The target was a MoaD/ThiS family protein from Chloroflexota.

Target sequence: MATVRIPSPLRRYTNGQSKVESSGASVNEIIESLEAQYPGVKARLCDDSGQIKRYVNVFVNDEEIRTLQGGDTPVGDKDEVSIIPAMAGGQS

Starting nanobody (VHH), numbered sequentially along the chain: EVQVVESGGGLVQPGGSLRLSCAASGFSFDFSRAIVGWYRQAPGNQHERVAIIDDDGYTIYPDSVKGRFTISRDNAKNTGYLQMNSLKSEDTAVYYCATKDADEPLGGPDYWGQGTQVTVSS

Predicted structure:
Amino acid sequence: MATVRIPSPLRRYTNGQSKVESSGASVNEIIESLEAQYPGVKARLCDDSGQIKRYVNVFVNDEEIRTLQGGDTPVGDKDEVSIIPAMAGGQS
Amino acid sequence: EVQVVESGGGLVQPGGSLRLSCAASGFSFDFSRAIVGWYRQAPGNQHERVAIIDDDGYTIYPDSVKGRFTISRDNAKNTGYLQMNSLKSEDTAVYYCATKDADEPLGGPDYWGQGTQVTVSS
Repeated sequence: MATVRIPSPLRRYTNGQSKVESSGASVNEIIESLEAQYPGVKARLCDDSGQIKRYVNVFVNDEEIRTLQGGDTPVGDKDEVSIIPAMAGGQS
Repeated sequence: EVQVVESGGGLVQPGGSLRLSCAASGFSFDFSRAIVGWYRQAPGNQHERVAIIDDDGYTIYPDSVKGRFTISRDNAKNTGYLQMNSLKSEDTAVYYCATKDADEPLGGPDYWGQGTQVTVSS
């Protein structure tokens, strides 16, 4: 299982935990497994099409997935997935 | 109102060091609960994220600066820092500090300074 770092506004969905374990071979699978464990969390991370919201950044071992394969980015058992609010500014 | 002011920029030779400061002021949220980020923009380029520190002290760096830049914070002074070592001409840019209340719902507001120029040249 990979370790997932949960940002403060989502911790109400993870019973207050800042780190949780999740299974999956990709970021998308990690998010699906998170939703199975903590219902409601996926709706905060993804839009209706299943794409990760632009005001959410996801990192696998300090690499942002948008520079990689996005939601298809591979995740291994020793990897750390970090979910961090984006600093993109307000909606112009 | 929250205000963000960068300082510490300047002209430095390749291989040199600078320490940037990011002073936050205002009264809307506790800085210990802030996410702090440093971004840079060279002419003709988009903003590039160069460091993030979250409210738990977790830090993230892109490969372009990893090992050379260190983000830190002093919550008692409401100040974030970016220590830049082994500077290269490619690091020449305007550096911006941004902060966000970590407890704000995703998609909430973030606050940006006006930037400080860093020039790495012989």

All structures and binding effects described here were computed, and none of the binders was made or assayed.

## Mutant 1: K100W

The CDR3 substitution K100W gave a far poorer predicted binder than the starting sequence. Binder K100 had rested against target P85 and M87, and with tryptophan there the complex could no longer be modelled reliably. The rigid indole may have been too wide for a space that accepted the slender, flexible lysine.

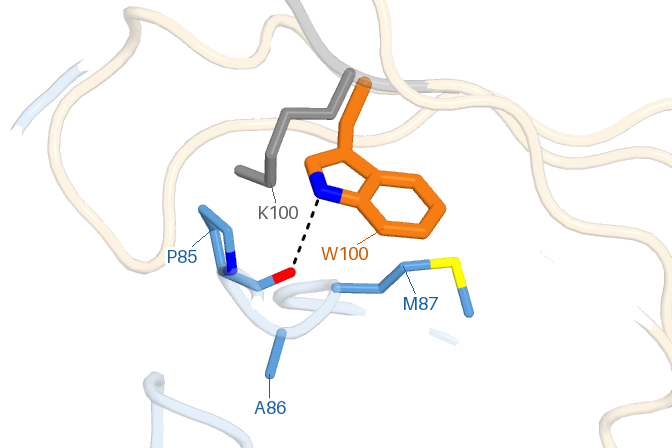
K100W beside target P85, A86 and M87, with the old side chain in gray, the new one in orange and target residues in blue. Dashes in these pictures mark polar contacts in a single prediction; some don't hold up in repeat predictions, and the text doesn't count them.

## Mutant 2: D110Y

With D110Y in CDR3, the nanobody was a far better predicted binder. The aspartate had contacted target M87 and hydrogen-bonded to the backbone of G90. Tyrosine lay against both M87 and A88 and bonded to the A88 backbone instead. Elsewhere, binder D103 gained a hydrogen bond to target S8, and binder L106 reached target P7 and V56. The ring probably suited this nonpolar stretch better than a carboxylate. This mutant became the parent sequence.

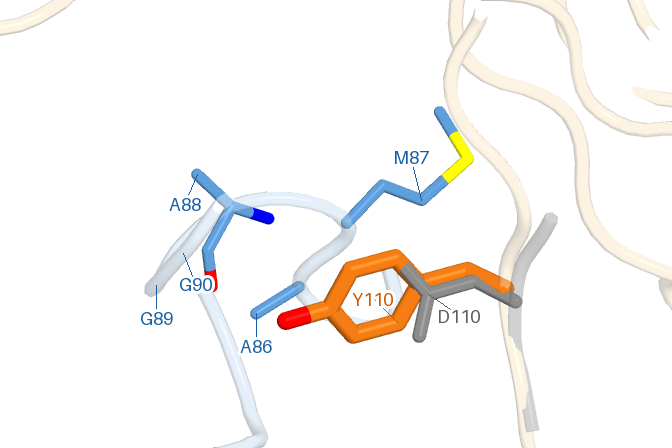
D110Y and the target segment from A86 to G90.

## Mutant 3: I35F/K100W

Combining I35F in CDR1 with K100W produced a much poorer predicted binder than the parent sequence. Both original side chains had lain against target P85 and M87, and the mutant had no dependable binding mode. Crowding was a plausible cause, but K100W had been damaging alone, so the effect of I35F remained unknown.

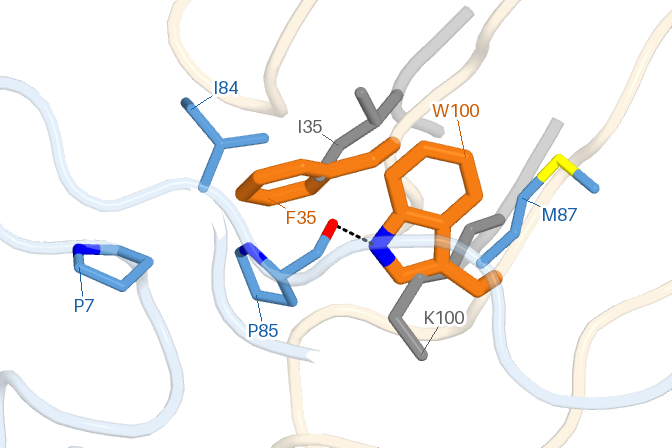
I35F/K100W near target P7, I84, P85 and M87.

## Mutant 4: L106S

The CDR3 mutant L106S was a far poorer predicted binder. Leucine had nestled among target P7, P9, L10, Y55, V56 and P85, a largely hydrophobic patch. With serine, the nanobody could not be placed on the target with confidence, presumably because a short polar side chain could not replace this nonpolar anchor.

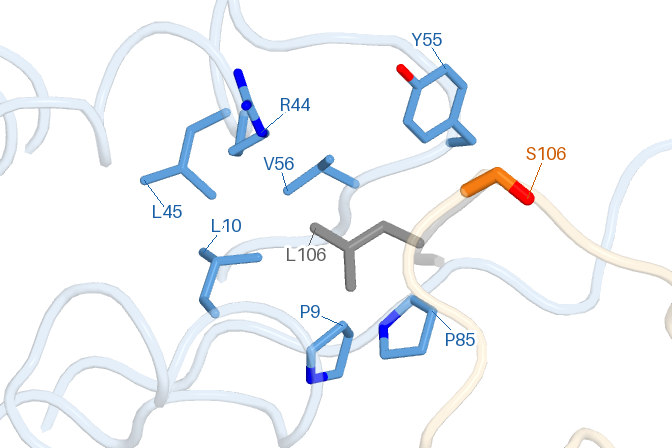
L106S, laid onto the pose of the parent sequence, among target residues including P9, L10, Y55, V56 and P85.

## Mutant 5: A102V

A102V, also in CDR3, made the design a much poorer predicted binder. Alanine had only grazed target S8 and P9, whereas valine pressed against S8. The hydrogen bond to S8 passed from binder D103 to D55, binder I60 lost contact with target D62, and binder L106 gained contact with target R44. The branched side chain may have shifted the nanobody at a point with little clearance.

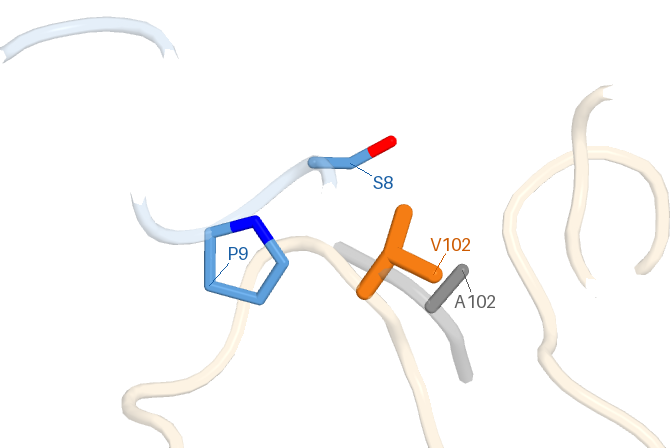
A102V next to target S8 and P9.

## Mutant 6: V36I/G107D

A better predicted binder resulted from V36I/G107D. In CDR1, residue 36 made only marginal contact with target M87 before and after. In CDR3, glycine had scarcely reached target Y55, while aspartate supplied a side chain that lay against it. This contact could explain the gain, although neither substitution was tested alone. Both were carried into the parent sequence alongside D110Y.

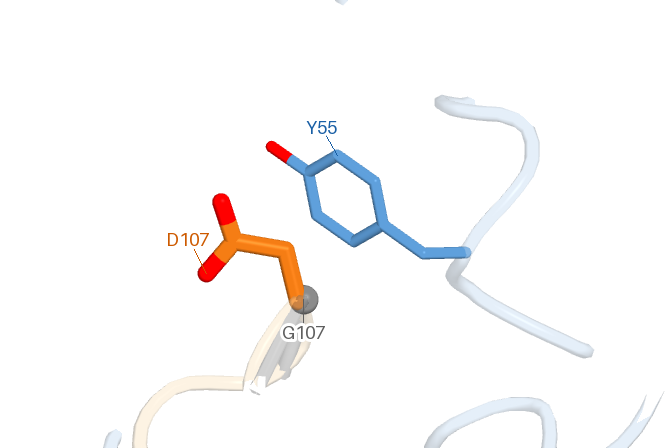
G107D beside target Y55.

## Mutant 7: D107Y

D107Y left predicted binding about the same. Tyrosine contacted target Y55 as aspartate had, suggesting that this position did not require a negative charge. The salt bridge between binder D55 and target R11 disappeared without an evident net cost. The parent sequence kept D107.

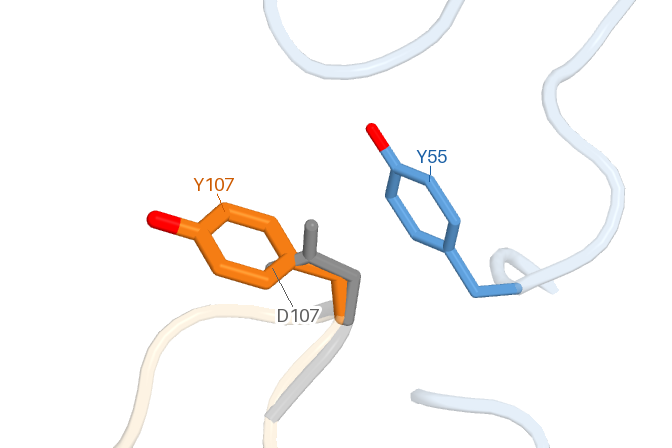
D107Y beside target Y55.

## Mutant 8: Y58T/A102Q

The double mutant Y58T/A102Q was a far poorer predicted binder. In CDR2, threonine preserved the contact of Y58 with target R5. Glutamine leaned on target S8 and P9, which alanine had only brushed, and binder I35 lost contact with target P85. As with A102V, binder D55 replaced D103 as the hydrogen-bond partner of S8. That resemblance suggested crowding at position 102, but a contribution from Y58T could not be excluded.

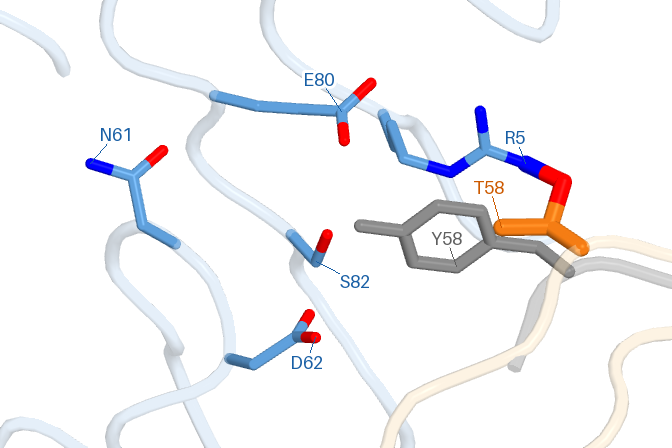
Y58T with target R5, N61, D62, E80 and S82.

## Mutant 9: I60L/Y61G

Introducing I60L/Y61G into CDR2 yielded a poorer predicted binder. Leucine met the same target residues as isoleucine, namely F59, D62 and I84, and residue 61 stayed at the fringe of D62. Binder K66, however, no longer packed against D62. A different side-chain shape or the flexibility of glycine may have loosened this region, but the two effects were not separated.

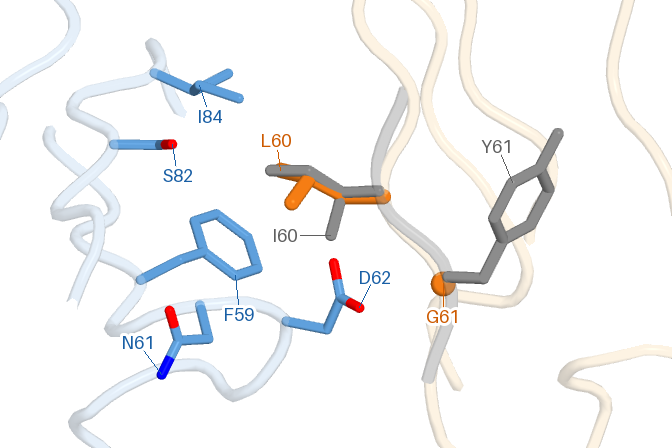
I60L/Y61G near target F59, N61, D62, S82 and I84.

## Mutant 10: Y58L

As a predicted binder, Y58L was comparable to the parent sequence. Leucine took over the contact with target R5, although binder I60 lost contact with target I84 and binder Y110 with target A88. An aliphatic side chain apparently served about as well as the aromatic ring beside the arginine. Y58 was retained.

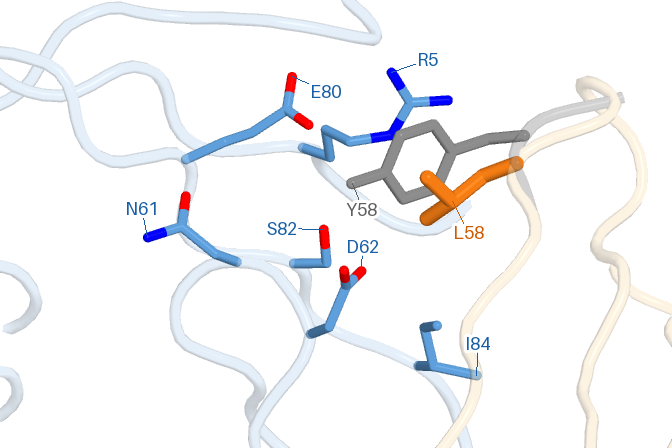
Y58L with target R5, N61, D62, E80, S82 and I84.

## Mutant 11: R33A

The CDR1 substitution R33A gave a much poorer predicted binder. It removed a positive charge close to target R11, which might have seemed helpful, but alanine made no lasting contact with the target. Binder D55 lost its salt bridge to R11, and binder Y110 lost contact with target A88. Each loss had also occurred in a neutral mutant, so the contacts did not readily explain the size of the decline.

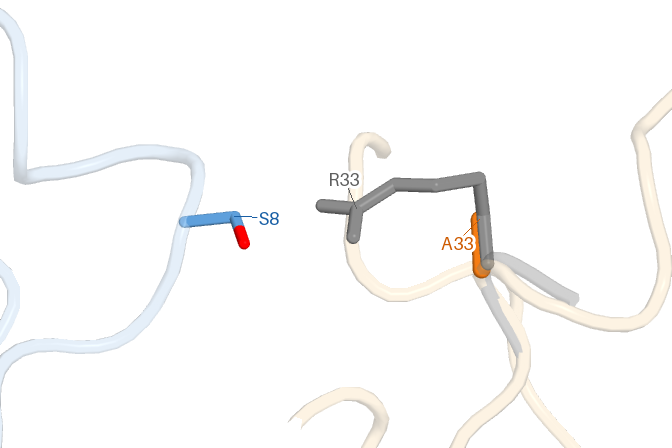
R33A near target S8.

## Mutant 12: Y61P

Y61P in CDR2 made the nanobody a far poorer predicted binder. Neither tyrosine nor proline did more than skim target D62, yet neighbouring contacts changed. Binder I60 parted from D62, binder D55 exchanged its salt bridge with target R11 for a hydrogen bond to target S8, and binder Y58 bonded to target S82. Proline restricts the backbone and lacks an amide hydrogen, so it may have distorted this segment.

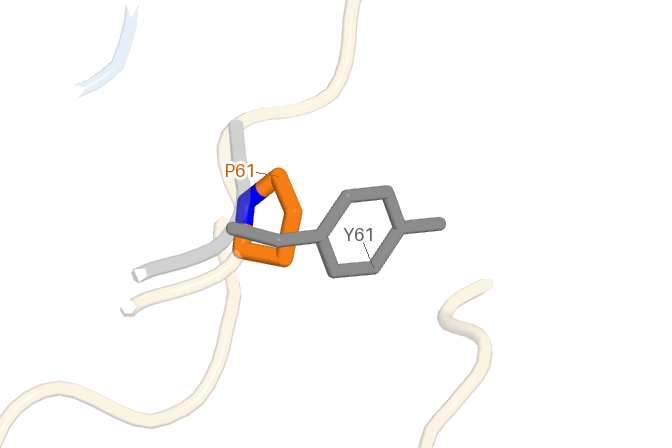
Y61P, with no target residue close enough to be drawn.

## Mutant 13: G37M

A much poorer predicted binder came from G37M in CDR1. Glycine had lain just within reach of target M87, and methionine made only glancing contacts with P85, A86 and M87. Binder I35 lost its contact with M87 and binder D55 its salt bridge to target R11. New CDR2 contacts with target S8, D62 and I84 did not compensate. The long side chain probably disturbed the packing around M87.

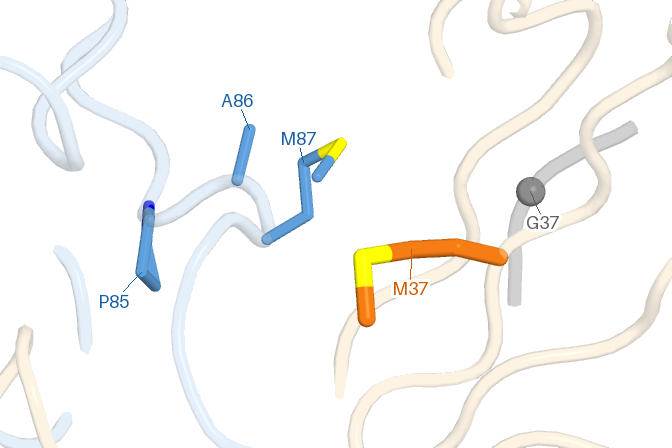
G37M facing target P85, A86 and M87.

## Mutant 14: T99I/D107Q

The CDR3 pair T99I/D107Q produced a far poorer predicted binder. Glutamine maintained the contact with target Y55, and residue 99 remained peripheral to target M87. Despite added contacts with target S82, I84 and A86, binder K100 lost its hold on M87, and binder D55 its salt bridge to target R11. Since position 107 had tolerated tyrosine, T99I may have altered the loop, but it was not tested alone.

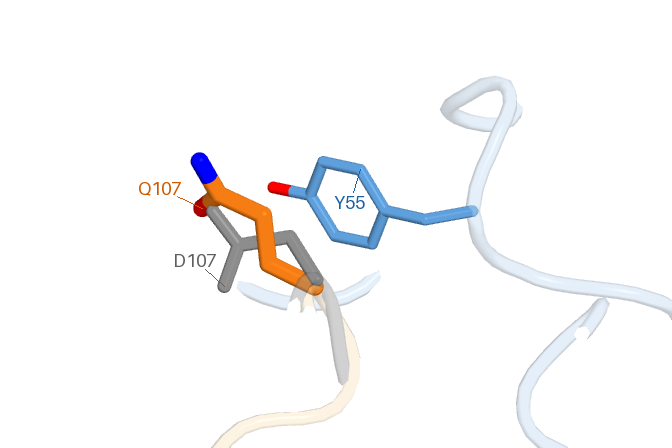
D107Q beside target Y55.

## Mutant 15: D56L

The CDR2 mutant D56L was a better predicted binder. Aspartate had formed a salt bridge with target R11, whereas leucine rested against that residue, and binder I52 gained a contact with target I84. Binder D55 still paired with the charge of R11, so covering the arginine's aliphatic portion may have been worth more than a second carboxylate. D56L was added to the parent sequence.

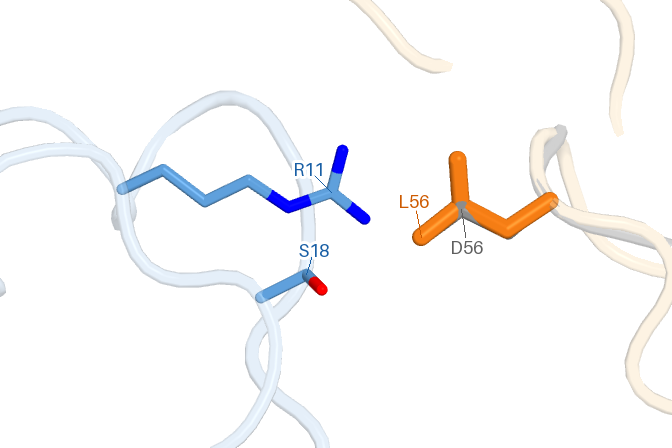
D56L with target R11 and S18.

## Mutant 16: D107L/P109D

With D107L/P109D in CDR3, the design was a much poorer predicted binder. Leucine kept the contact with target Y55, and residue 109 had no persistent target contact in either form. Farther away, binder L56 separated from target R11 and binder W112 from target M87. Removing the proline may have relaxed a useful loop shape, although the decline could not be assigned to either substitution.

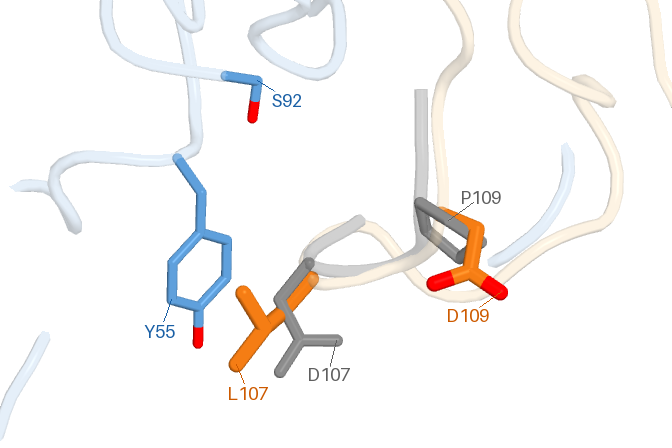
D107L/P109D with target Y55 and S92.

## Final design and interface preferences

The best design was mutant 15, which carried V36I/D56L/G107D/D110Y. It was a far better predicted binder than the starting nanobody, and its interface was modelled with confidence.

Final sequence: EVQVVESGGGLVQPGGSLRLSCAASGFSFDFSRAIIGWYRQAPGNQHERVAIIDDLGYTIYPDSVKGRFTISRDNAKNTGYLQMNSLKSEDTAVYYCATKDADEPLDGPYYWGQGTQVTVSS

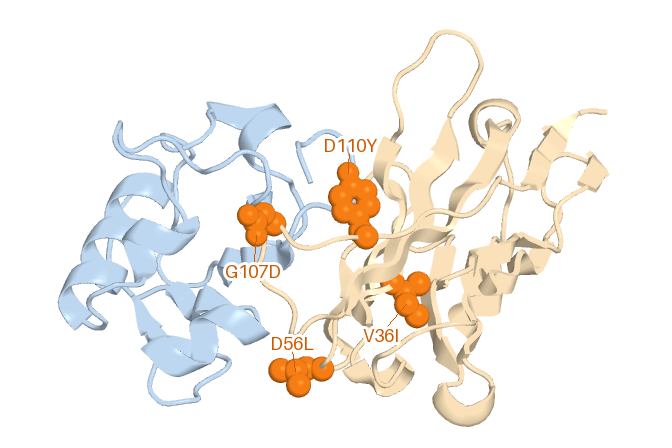
The final complex, with the target in pale blue, the binder in pale orange and side chains that differ from the start as orange spheres.

The predictions favored close, largely nonpolar packing over two adjoining target surfaces. One called for a hydrophobic anchor, binder L106, among target P7, P9, L10, Y55, V56 and P85. The other, target P85 to A88, was covered by binder I35, Y39, A98, K100, Y110 and W112. There, the slim lysine was preferred to tryptophan at position 100, and tyrosine was strongly preferred to aspartate at 110.

Around this core, the favored design met target R11 with an acidic residue at 55 and a leucine at 56. Binder I52 and I60 provided aliphatic contact with target I84, and binder K66 paired with target D62. Position 58 accepted tyrosine or leucine against target R5, and position 107 accepted aspartate or tyrosine against target Y55.

The predictions disfavored added bulk at binder positions 37, 100 and 102, a small polar residue at 106, alanine at 33 and proline at 61. Several of these positions hardly contacted the target, so sparse contact was no assurance that a residue could be replaced freely.